# Side-chain changes in a minibinder for L-rhamnose 1-epimerase

An arginine on a helix of L-rhamnose 1-epimerase from Actinomycetes is the landmark of this site, meeting the binder through a salt bridge, backbone hydrogen bonds and packing. The binder is a three-helix protein of 74 residues. Every structure and binding effect described here is predicted by computation rather than measured.

Target sequence: MTADGHERYAFRLQVSPDRLTEYARRHAEVWPEMLQALHDSGWHSYSLFASPDGLLVGYVEAISLESAQAAMARTDVNARWQASMAEFFSSLDGTPPDEGFELLTQVFNLEAQLGLPGGGRYPTPHTTTTEEAS

Starting binder: STLREQYRARQLEIHYRVVDAESDEEADRLIAELDRAKEQAKRELPTDEFREVMRQLRAEYTFTMMFGIRPPVQ

Modelled complex:
């Protein structure tokens, strides 16, 4: 948990390597209405990182990712933005795209191990009954 | 487990009701219900099962948000 009470989330997904430059260009100037909706829905410190092979890594902070996802999913601007981005994740037969999306597990935080504000809980190796979950 | 599946289905149902809410006031009430259901699941499931349920749900919510795709509710 950050100093502001946010949890940390990281995820990965894949775009075609030959579409990566255009994908990045579109994210260099995201629509102001989309930026406002993300902020108002509770997405904080949201960054996307890219590898030349089309791997994307996202990092975001939120009080509750699932609540932020629900709030964003109901906006009209999100529907328009996602429609504009569909070409990067297309499926020709209407099946859900297999974009390699995966929510990642935090395995290290410096401030947590140092006991500093904003470090949050450090995961420990445990059996099924004792570890706190976010 | 059957309990895990019940909580997963409940969370999905409430999530889609938030997305489909016709007013911000209704959406806010449903978000509070979503949060309460999450806290109940956290108390009642083993920690590893709760983490895995939430990981799966957050991944599915990403697909709803990004593609408008809704898997069937069990």
């Amino acid at each position: 948990m950050t100093a502001d009470g946010h949890e940390r989330y990281a995820f990965r997904l894949q775009v075609s390597p030959d579409r990566l430059t255009e994908y990045a260009r579109r994210h260099a100037e995201v629509w102001p209405e989309m930026l406002q909706a993300l902020h108002d829905s509770g997405w904080h410190s949201y960054s996307l990182f890219a590898s030349p092979d089309g791997l994307l890594v996202g990092y975001v902070e939120a009080i509750s990712l699932e609540s932020a996802q629900a709030a964003m999913a109901r906006t009209d601007v999100n529907a328009r933005w996602q429609a504009s981005m569909a070409e990067f994740f297309s499926s020709l037969d209407g099946t859900p795209p297999d974009e390699g999306f995966e929510l990642l597990t935090q395995v290290f935080n410096l401030e947590a191990q140092l006991g500093l504000p904003g470090g949050g809980r450090y995961p420990t190796p445990h059996t099924t009954t004792t570890e706190e979950a976010s | 487990s059957t309990l895990r599946e019940q909580y997963r289905a409940r969370q999905l149902e409430i999530h889609y009701r938030v997305v489909d809410a016709e007013s911000d006031e209704e959406a806010d009430r449903l978000i509070a219900e979503l949060d309460r259901a999450k806290e109940q699941a956290k108390r009642e499931l083993p920690t590893d099962e709760f983490r895995e349920v939430m990981r799966q749900l957050r991944a599915e919510y990403t697909f709803t948000m990004m593609f408008g795709i809704r898997p069937p509710v069990q």

That arginine, target Arg74, sits against the turn between binder helices 1 and 2. Helix 3 runs past target Glu66 and Gln69 toward an aromatic patch that includes Trp43, Phe89 and Phe101. Each mutant is made from, and compared with, the parent sequence, meaning the best design so far.

Mutant 1 has asparagine in place of Asp48, a helix 3 residue with no steady target contact. It is a far poorer predicted binder and cannot be placed on the target with confidence. The contacts do not explain the loss.

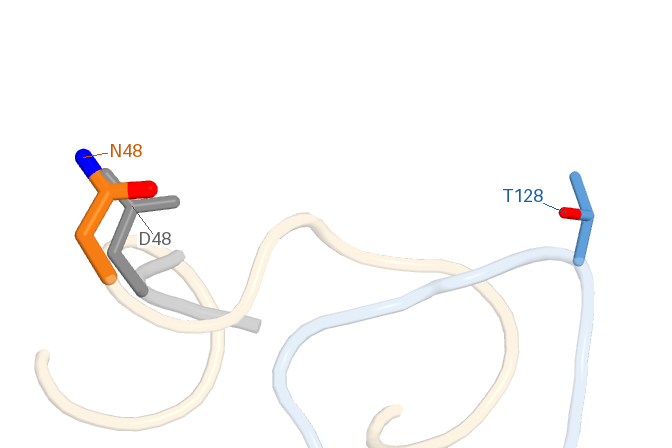
Asparagine (orange) in place of binder Asp48 (gray), with target Thr128 in blue. The close-ups each come from a single predicted structure, whose polar contacts are dashed; the discussion ignores those that don't recur across predictions.

Mutant 2 puts isoleucine in place of Phe50, which rests against target Ala133 from helix 3. The result is a much poorer predicted binder with no reliable bound position. The ring may supply packing, against the target or within the binder, that a smaller branched side chain cannot.

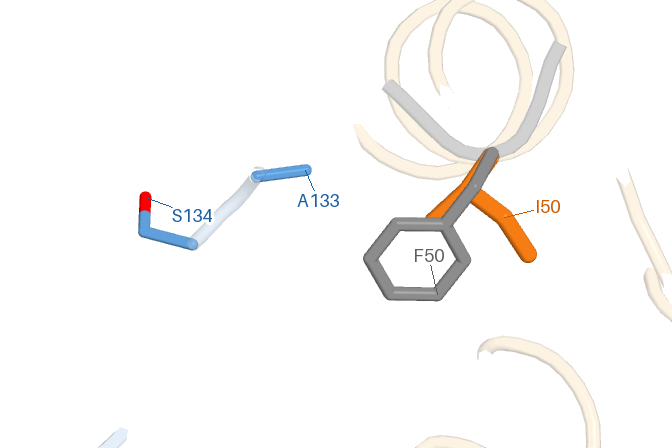
Isoleucine in place of Phe50, overlaid on the parent's pose, with target Ala133 and Ser134.

Mutant 3 has glutamate in place of both His15 and Asp35. His15, on helix 1, lies against target Gln69 and Ala70; Asp35, on helix 2, hydrogen-bonds to target Ser67 near the like-charged Glu66. Together they make a far poorer predicted binder, whose placement is uncertain. More negative charge near Glu66 may be responsible, but the two effects cannot be separated.

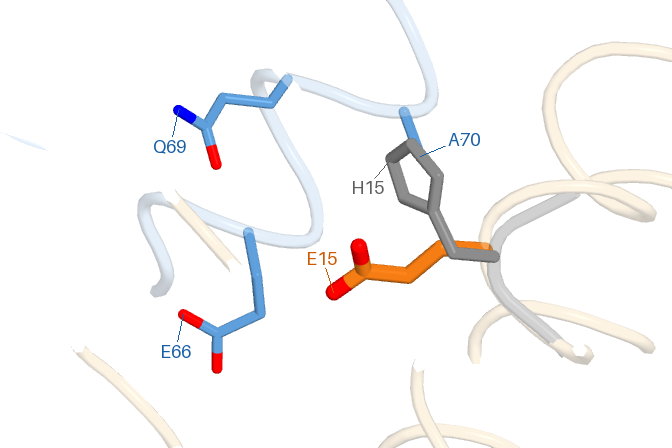
Glutamate in place of His15, overlaid on the parent's pose, with target Glu66, Gln69 and Ala70.

Mutant 4 carries methionine in place of Thr62, a helix 3 residue that hydrogen-bonds to target Gln69 and touches Phe101. It is a better predicted binder and becomes the parent sequence. Methionine gives up the hydrogen bond, keeps Phe101 and reaches target Phe11 and Trp43. Filling this aromatic pocket with a longer nonpolar side chain probably outweighs the lost polar contact.

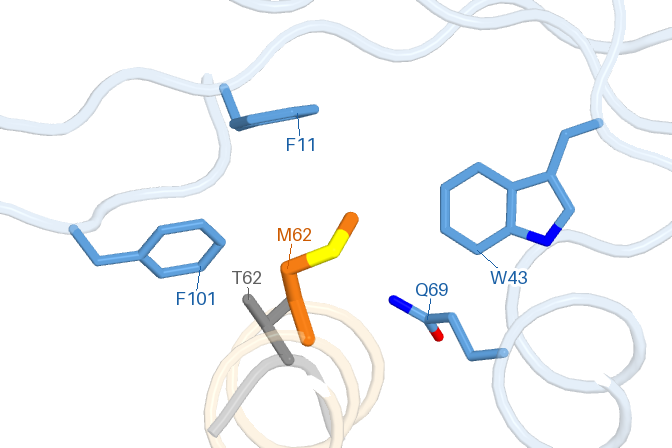
Methionine in place of Thr62, with target Phe11, Trp43, Gln69 and Phe101.

Mutant 5 has asparagine in place of Phe67, which meets target Phe89 from the end of helix 3. This is a poorer predicted binder. Asparagine loses Phe89 and only grazes target Pro97, suggesting that a small amide cannot cover the nonpolar surface the ring does.

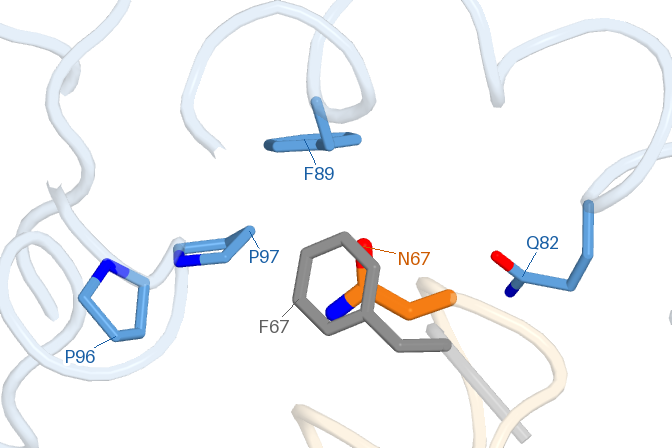
Asparagine in place of Phe67, with target Gln82, Phe89, Pro96 and Pro97.

Mutant 6 puts methionine in place of Arg4, on helix 1 and without a lasting target contact. It is neither a better nor a poorer predicted binder, so Arg4 stays. A few contacts shift near the target's C-terminus, but methionine also stays off the interface, which likely explains the tolerance.

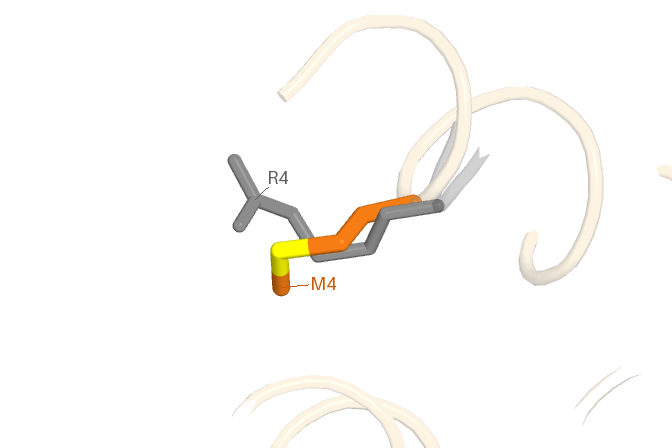
Methionine in place of Arg4, with no target residue near enough to draw.

Mutant 7 combines isoleucine in place of Lys38 with glutamine in place of Arg55. Lys38, on helix 2, forms a salt bridge with target Glu66; Arg55, on helix 3, touches target Leu103 and hydrogen-bonds to its backbone. The pair gives a poorer predicted binder. Isoleucine touches Glu66 without pairing its charge, while glutamine adds hydrogen bonds to target Thr105 and the Leu104 backbone. The lost salt bridge may outweigh these gains, though neither change is tested alone.

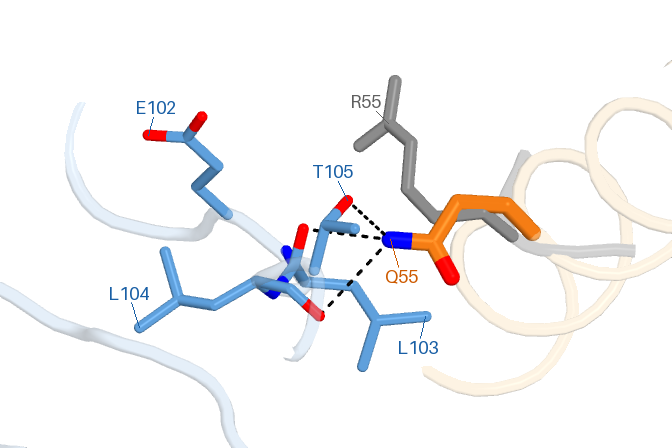
Glutamine in place of Arg55, with target Glu102, Leu103, Leu104 and Thr105.

Mutant 8 has leucine in place of Phe63, a helix 3 residue that only brushes target Pro96 and Pro97. A better predicted binder results, and Leu63 joins Met62 in the parent sequence. Leucine settles against target Phe101, binder Phe67 gains target Leu13 and Asp98, and binder Ile69 also reaches Asp98. The smaller nonpolar side chain seems to let this end of the helix seat more closely.

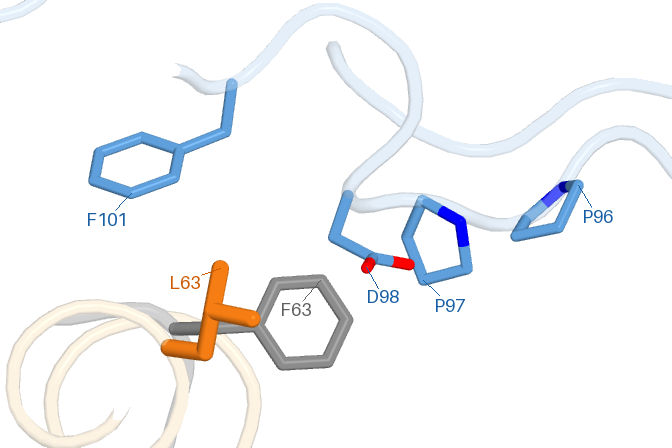
Leucine in place of Phe63, with target Pro96, Pro97, Asp98 and Phe101.

Mutant 9 carries isoleucine in place of His15 and lysine in place of Ala59. His15 contacts target Gln69 and Ala70, while Ala59, on helix 3, skims target Phe101 and Leu103. It is a far poorer predicted binder. Isoleucine keeps only Ala70; lysine forms a salt bridge with target Glu102 and lies on Phe101, which binder Leu63 no longer contacts. Lysine may disrupt the nonpolar packing, but the change at 15 could also be responsible.

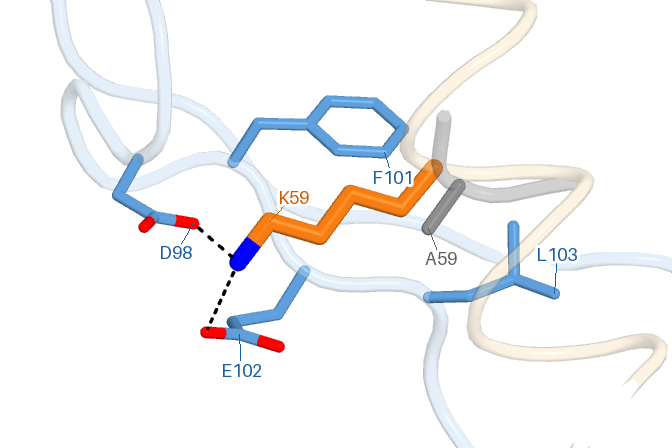
Lysine in place of Ala59, with target Asp98, Phe101, Glu102 and Leu103.

Mutant 10 has threonine in place of Ala27, which sits against target Arg74 from helix 2, and isoleucine in place of Ala59, beside target Phe101 and Leu103. This too is a much poorer predicted binder, and no dependable complex emerges. Both new residues are bulkier and less suited to helices than alanine, so either might disturb the fit.

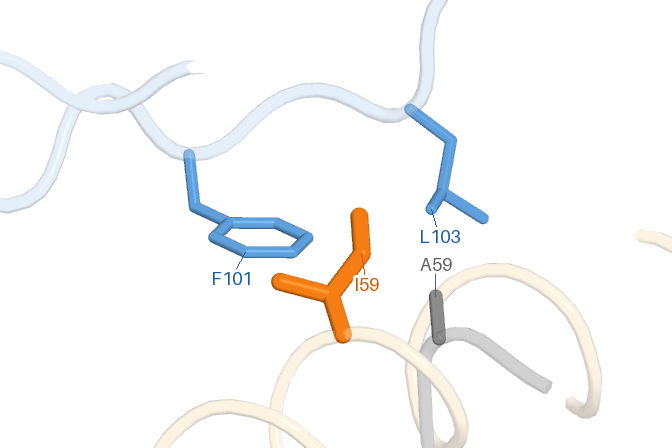
Isoleucine in place of Ala59, with target Phe101 and Leu103.

Mutant 11 puts aspartate in place of Leu34, a helix 2 residue in marginal contact with target Glu66 and Ser67. The change yields a far poorer predicted binder with no clear position on the target. A carboxylate here could both spoil the binder's own packing and repel Glu66.

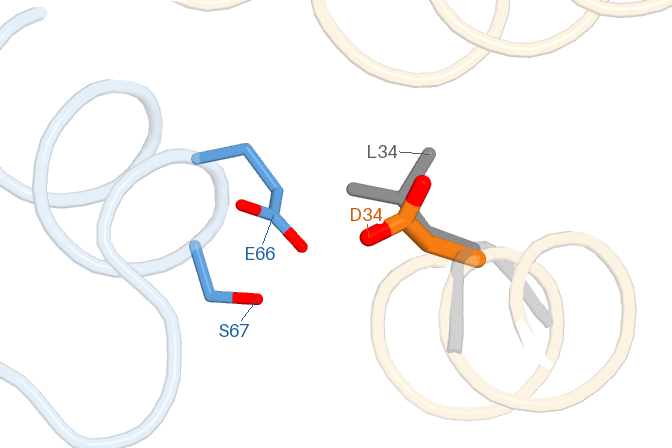
Aspartate in place of Leu34, overlaid on the parent's pose, with target Glu66 and Ser67.

Mutant 12 has leucine in place of Phe67, whose ring now contacts target Leu13, Phe89, Pro97 and Asp98. It is a poorer predicted binder. Leucine holds none of these contacts steadily. Taken with the asparagine mutant, this suggests that the position needs the ring's reach and breadth as well as nonpolar character.

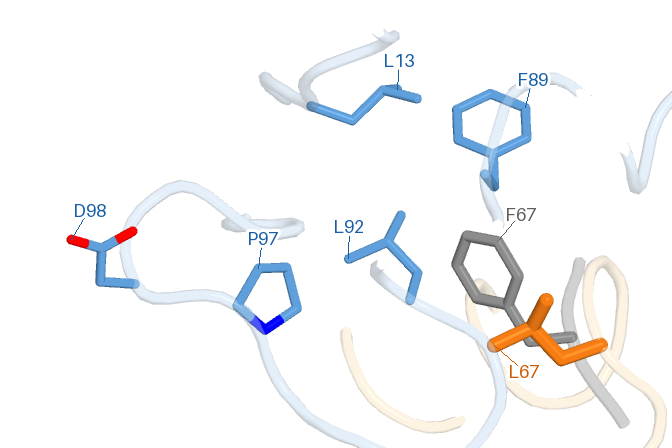
Leucine in place of Phe67, with target Leu13, Phe89, Leu92, Pro97 and Asp98.

Mutant 13 carries leucine in place of Arg51, a helix 3 residue that grazes target Tyr122 and Glu132. As a predicted binder it is about equal to the parent sequence, which is kept. Leucine makes no steady target contact, so the arginine's light touches probably contribute little.

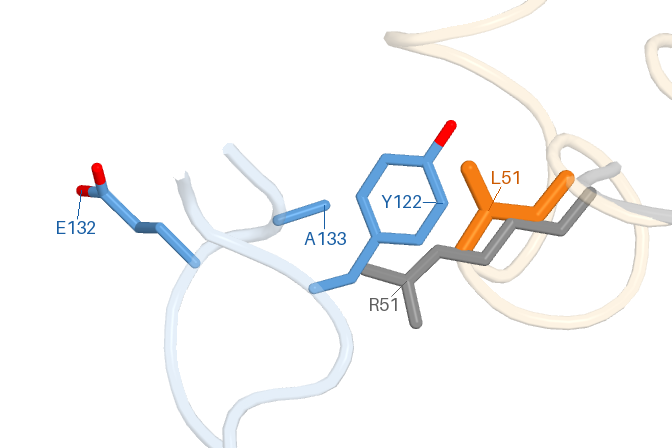
Leucine in place of Arg51, with target Tyr122, Glu132 and Ala133.

Mutant 14 combines serine in place of Arg58 with valine in place of Met62, both on helix 3. Arg58 lies against target Tyr9, Leu65 and Glu66, with a hydrogen bond to Tyr9, a salt bridge to Glu66 and a backbone hydrogen bond with Gln69; Met62 occupies the aromatic pocket. The mutant is a far poorer predicted binder and has no trustworthy bound arrangement. Both shorter side chains probably fall short of their partners, though their shares in the loss are unknown.

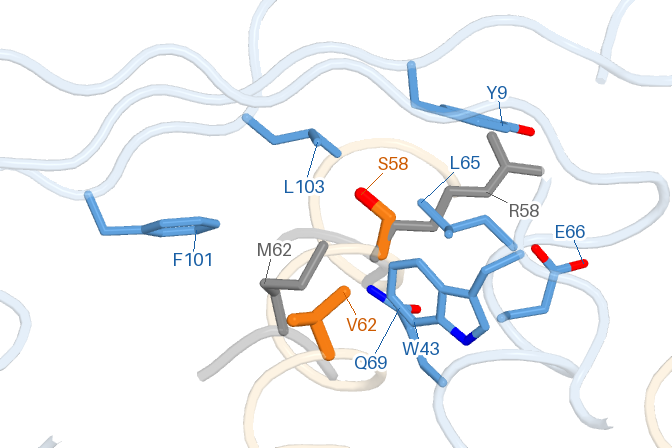
Serine in place of Arg58 and valine in place of Met62, overlaid on the parent's pose, with target residues including Tyr9, Trp43, Glu66 and Phe101.

Mutant 15 has alanine in place of Met54, which leans on target Glu66 from helix 3. A much poorer predicted binder follows. Alanine makes no steady target contact, binder His15 loses target Gln69, and binder Phe67 loses target Pro97. Such scattered losses suggest that methionine helps set how the whole binder sits.

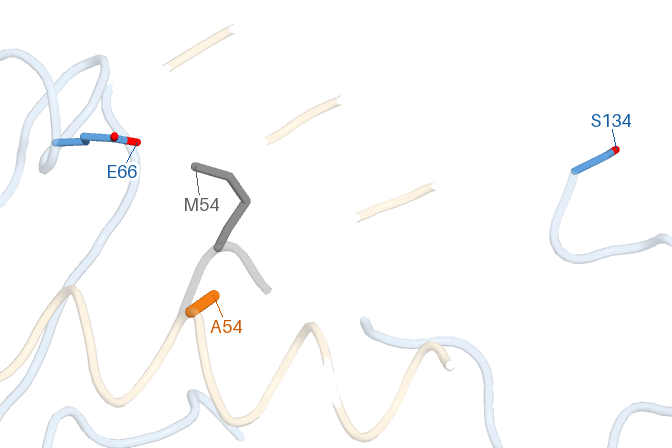
Alanine in place of Met54, with target Glu66 and Ser134.

Mutant 16 carries asparagine in place of Arg55 and phenylalanine in place of Met62. Arg55 now only brushes target Leu103 and Thr105, while Met62 contacts target Phe11, Trp43 and Phe101. This is a better predicted binder, and both changes enter the parent sequence. Phenylalanine keeps all three aromatic partners and adds target Leu65 and Leu103, whereas asparagine just skims Leu103. A fuller pocket is a plausible reason, but neither change is isolated.

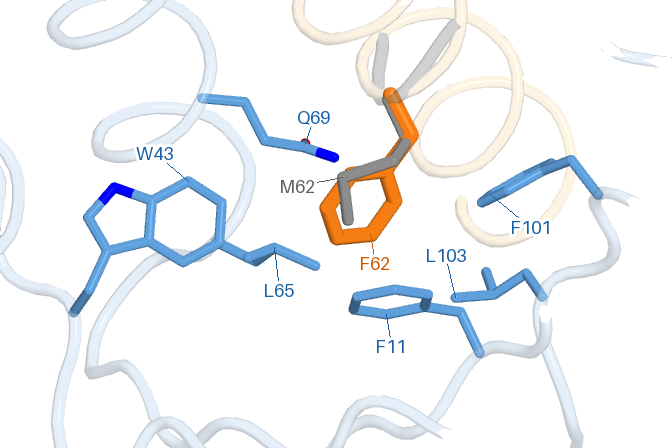
Phenylalanine in place of Met62, with target Phe11, Trp43, Leu65, Gln69, Phe101 and Leu103.

Mutant 17 puts asparagine in place of Leu63, which now rests on target Asp98 and Phe101. It is a poorer predicted binder. Asparagine makes only glancing contact with target Pro96, Gly100 and Phe101, and binder Phe67 and Ile69 both lose Asp98. Since the two side chains are similar in size, polarity is the likely problem.

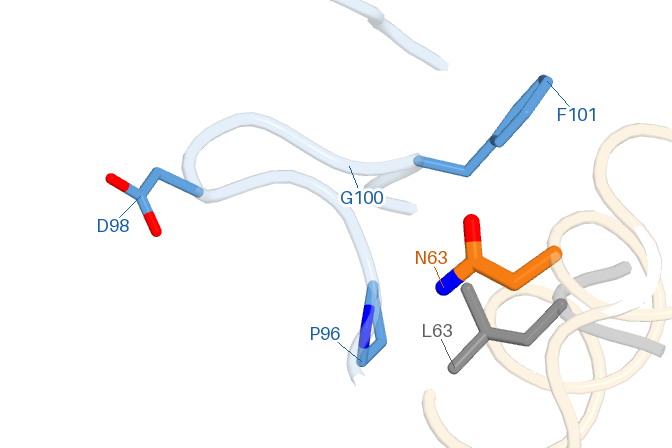
Asparagine in place of Leu63, with target Pro96, Asp98, Gly100 and Phe101.

Mutant 18 has glutamate in place of Val18, a helix 1 residue that covers target Ala70 and makes a backbone hydrogen bond with Arg74. The outcome is a far poorer predicted binder that cannot be reliably positioned. Despite the nearby arginine, burying a charge against Ala70 is probably too costly.

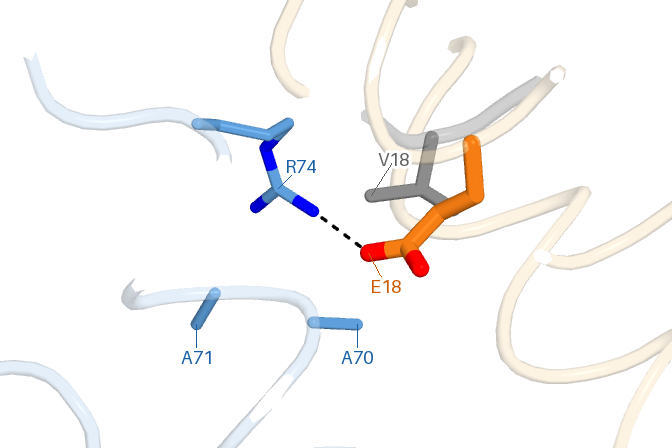
Glutamate in place of Val18, overlaid on the parent's pose, with target Ala70, Ala71 and Arg74.

The best design overall is mutant 16, a far better predicted binder than the start, with a confidently modelled interface. It has asparagine in place of Arg55, phenylalanine in place of Thr62 and leucine in place of Phe63.

Final binder: STLREQYRARQLEIHYRVVDAESDEEADRLIAELDRAKEQAKRELPTDEFREVMNQLRAEYFLTMMFGIRPPVQ

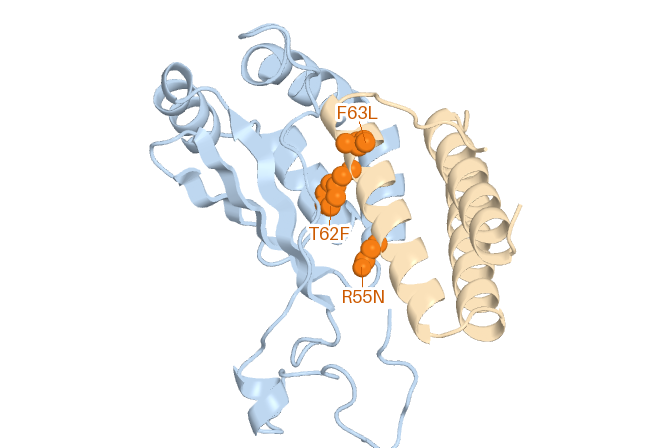
The final complex, with the target pale blue, the binder pale orange and the side chains that differ from the start as orange spheres.

Against this target, the predictions favor well-fitted nonpolar side chains toward the end of helix 3. Binder position 62 does best with a large one in the pocket lined by target Phe11, Trp43 and Phe101: methionine improves on threonine, and phenylalanine, alongside Asn55, does better still. Position 63 favors leucine over either a larger ring or an amide, while position 67 favors phenylalanine over leucine or asparagine.

Around target Glu66, the predictions favor keeping the long side chain of binder Met54 and, on the weaker evidence of paired changes, the positive charges of Lys38 and Arg58. At target Ala70 and Arg74, they favor nonpolar binder Val18, beside a turn that offers backbone hydrogen bonds and the Asp24 salt bridge. Binder His15, Ala27 and Ala59 are safest retained, although each is changed only in combination.

The predictions disfavor acidic side chains at binder positions 18 and 34, isoleucine at 50 and asparagine at 48, while positions 4 and 51 tolerate the nonpolar replacements tried. They also argue against pursuing new polar contacts along target residues 102 to 105 at the expense of packing on Phe101 or charge pairing with Glu66.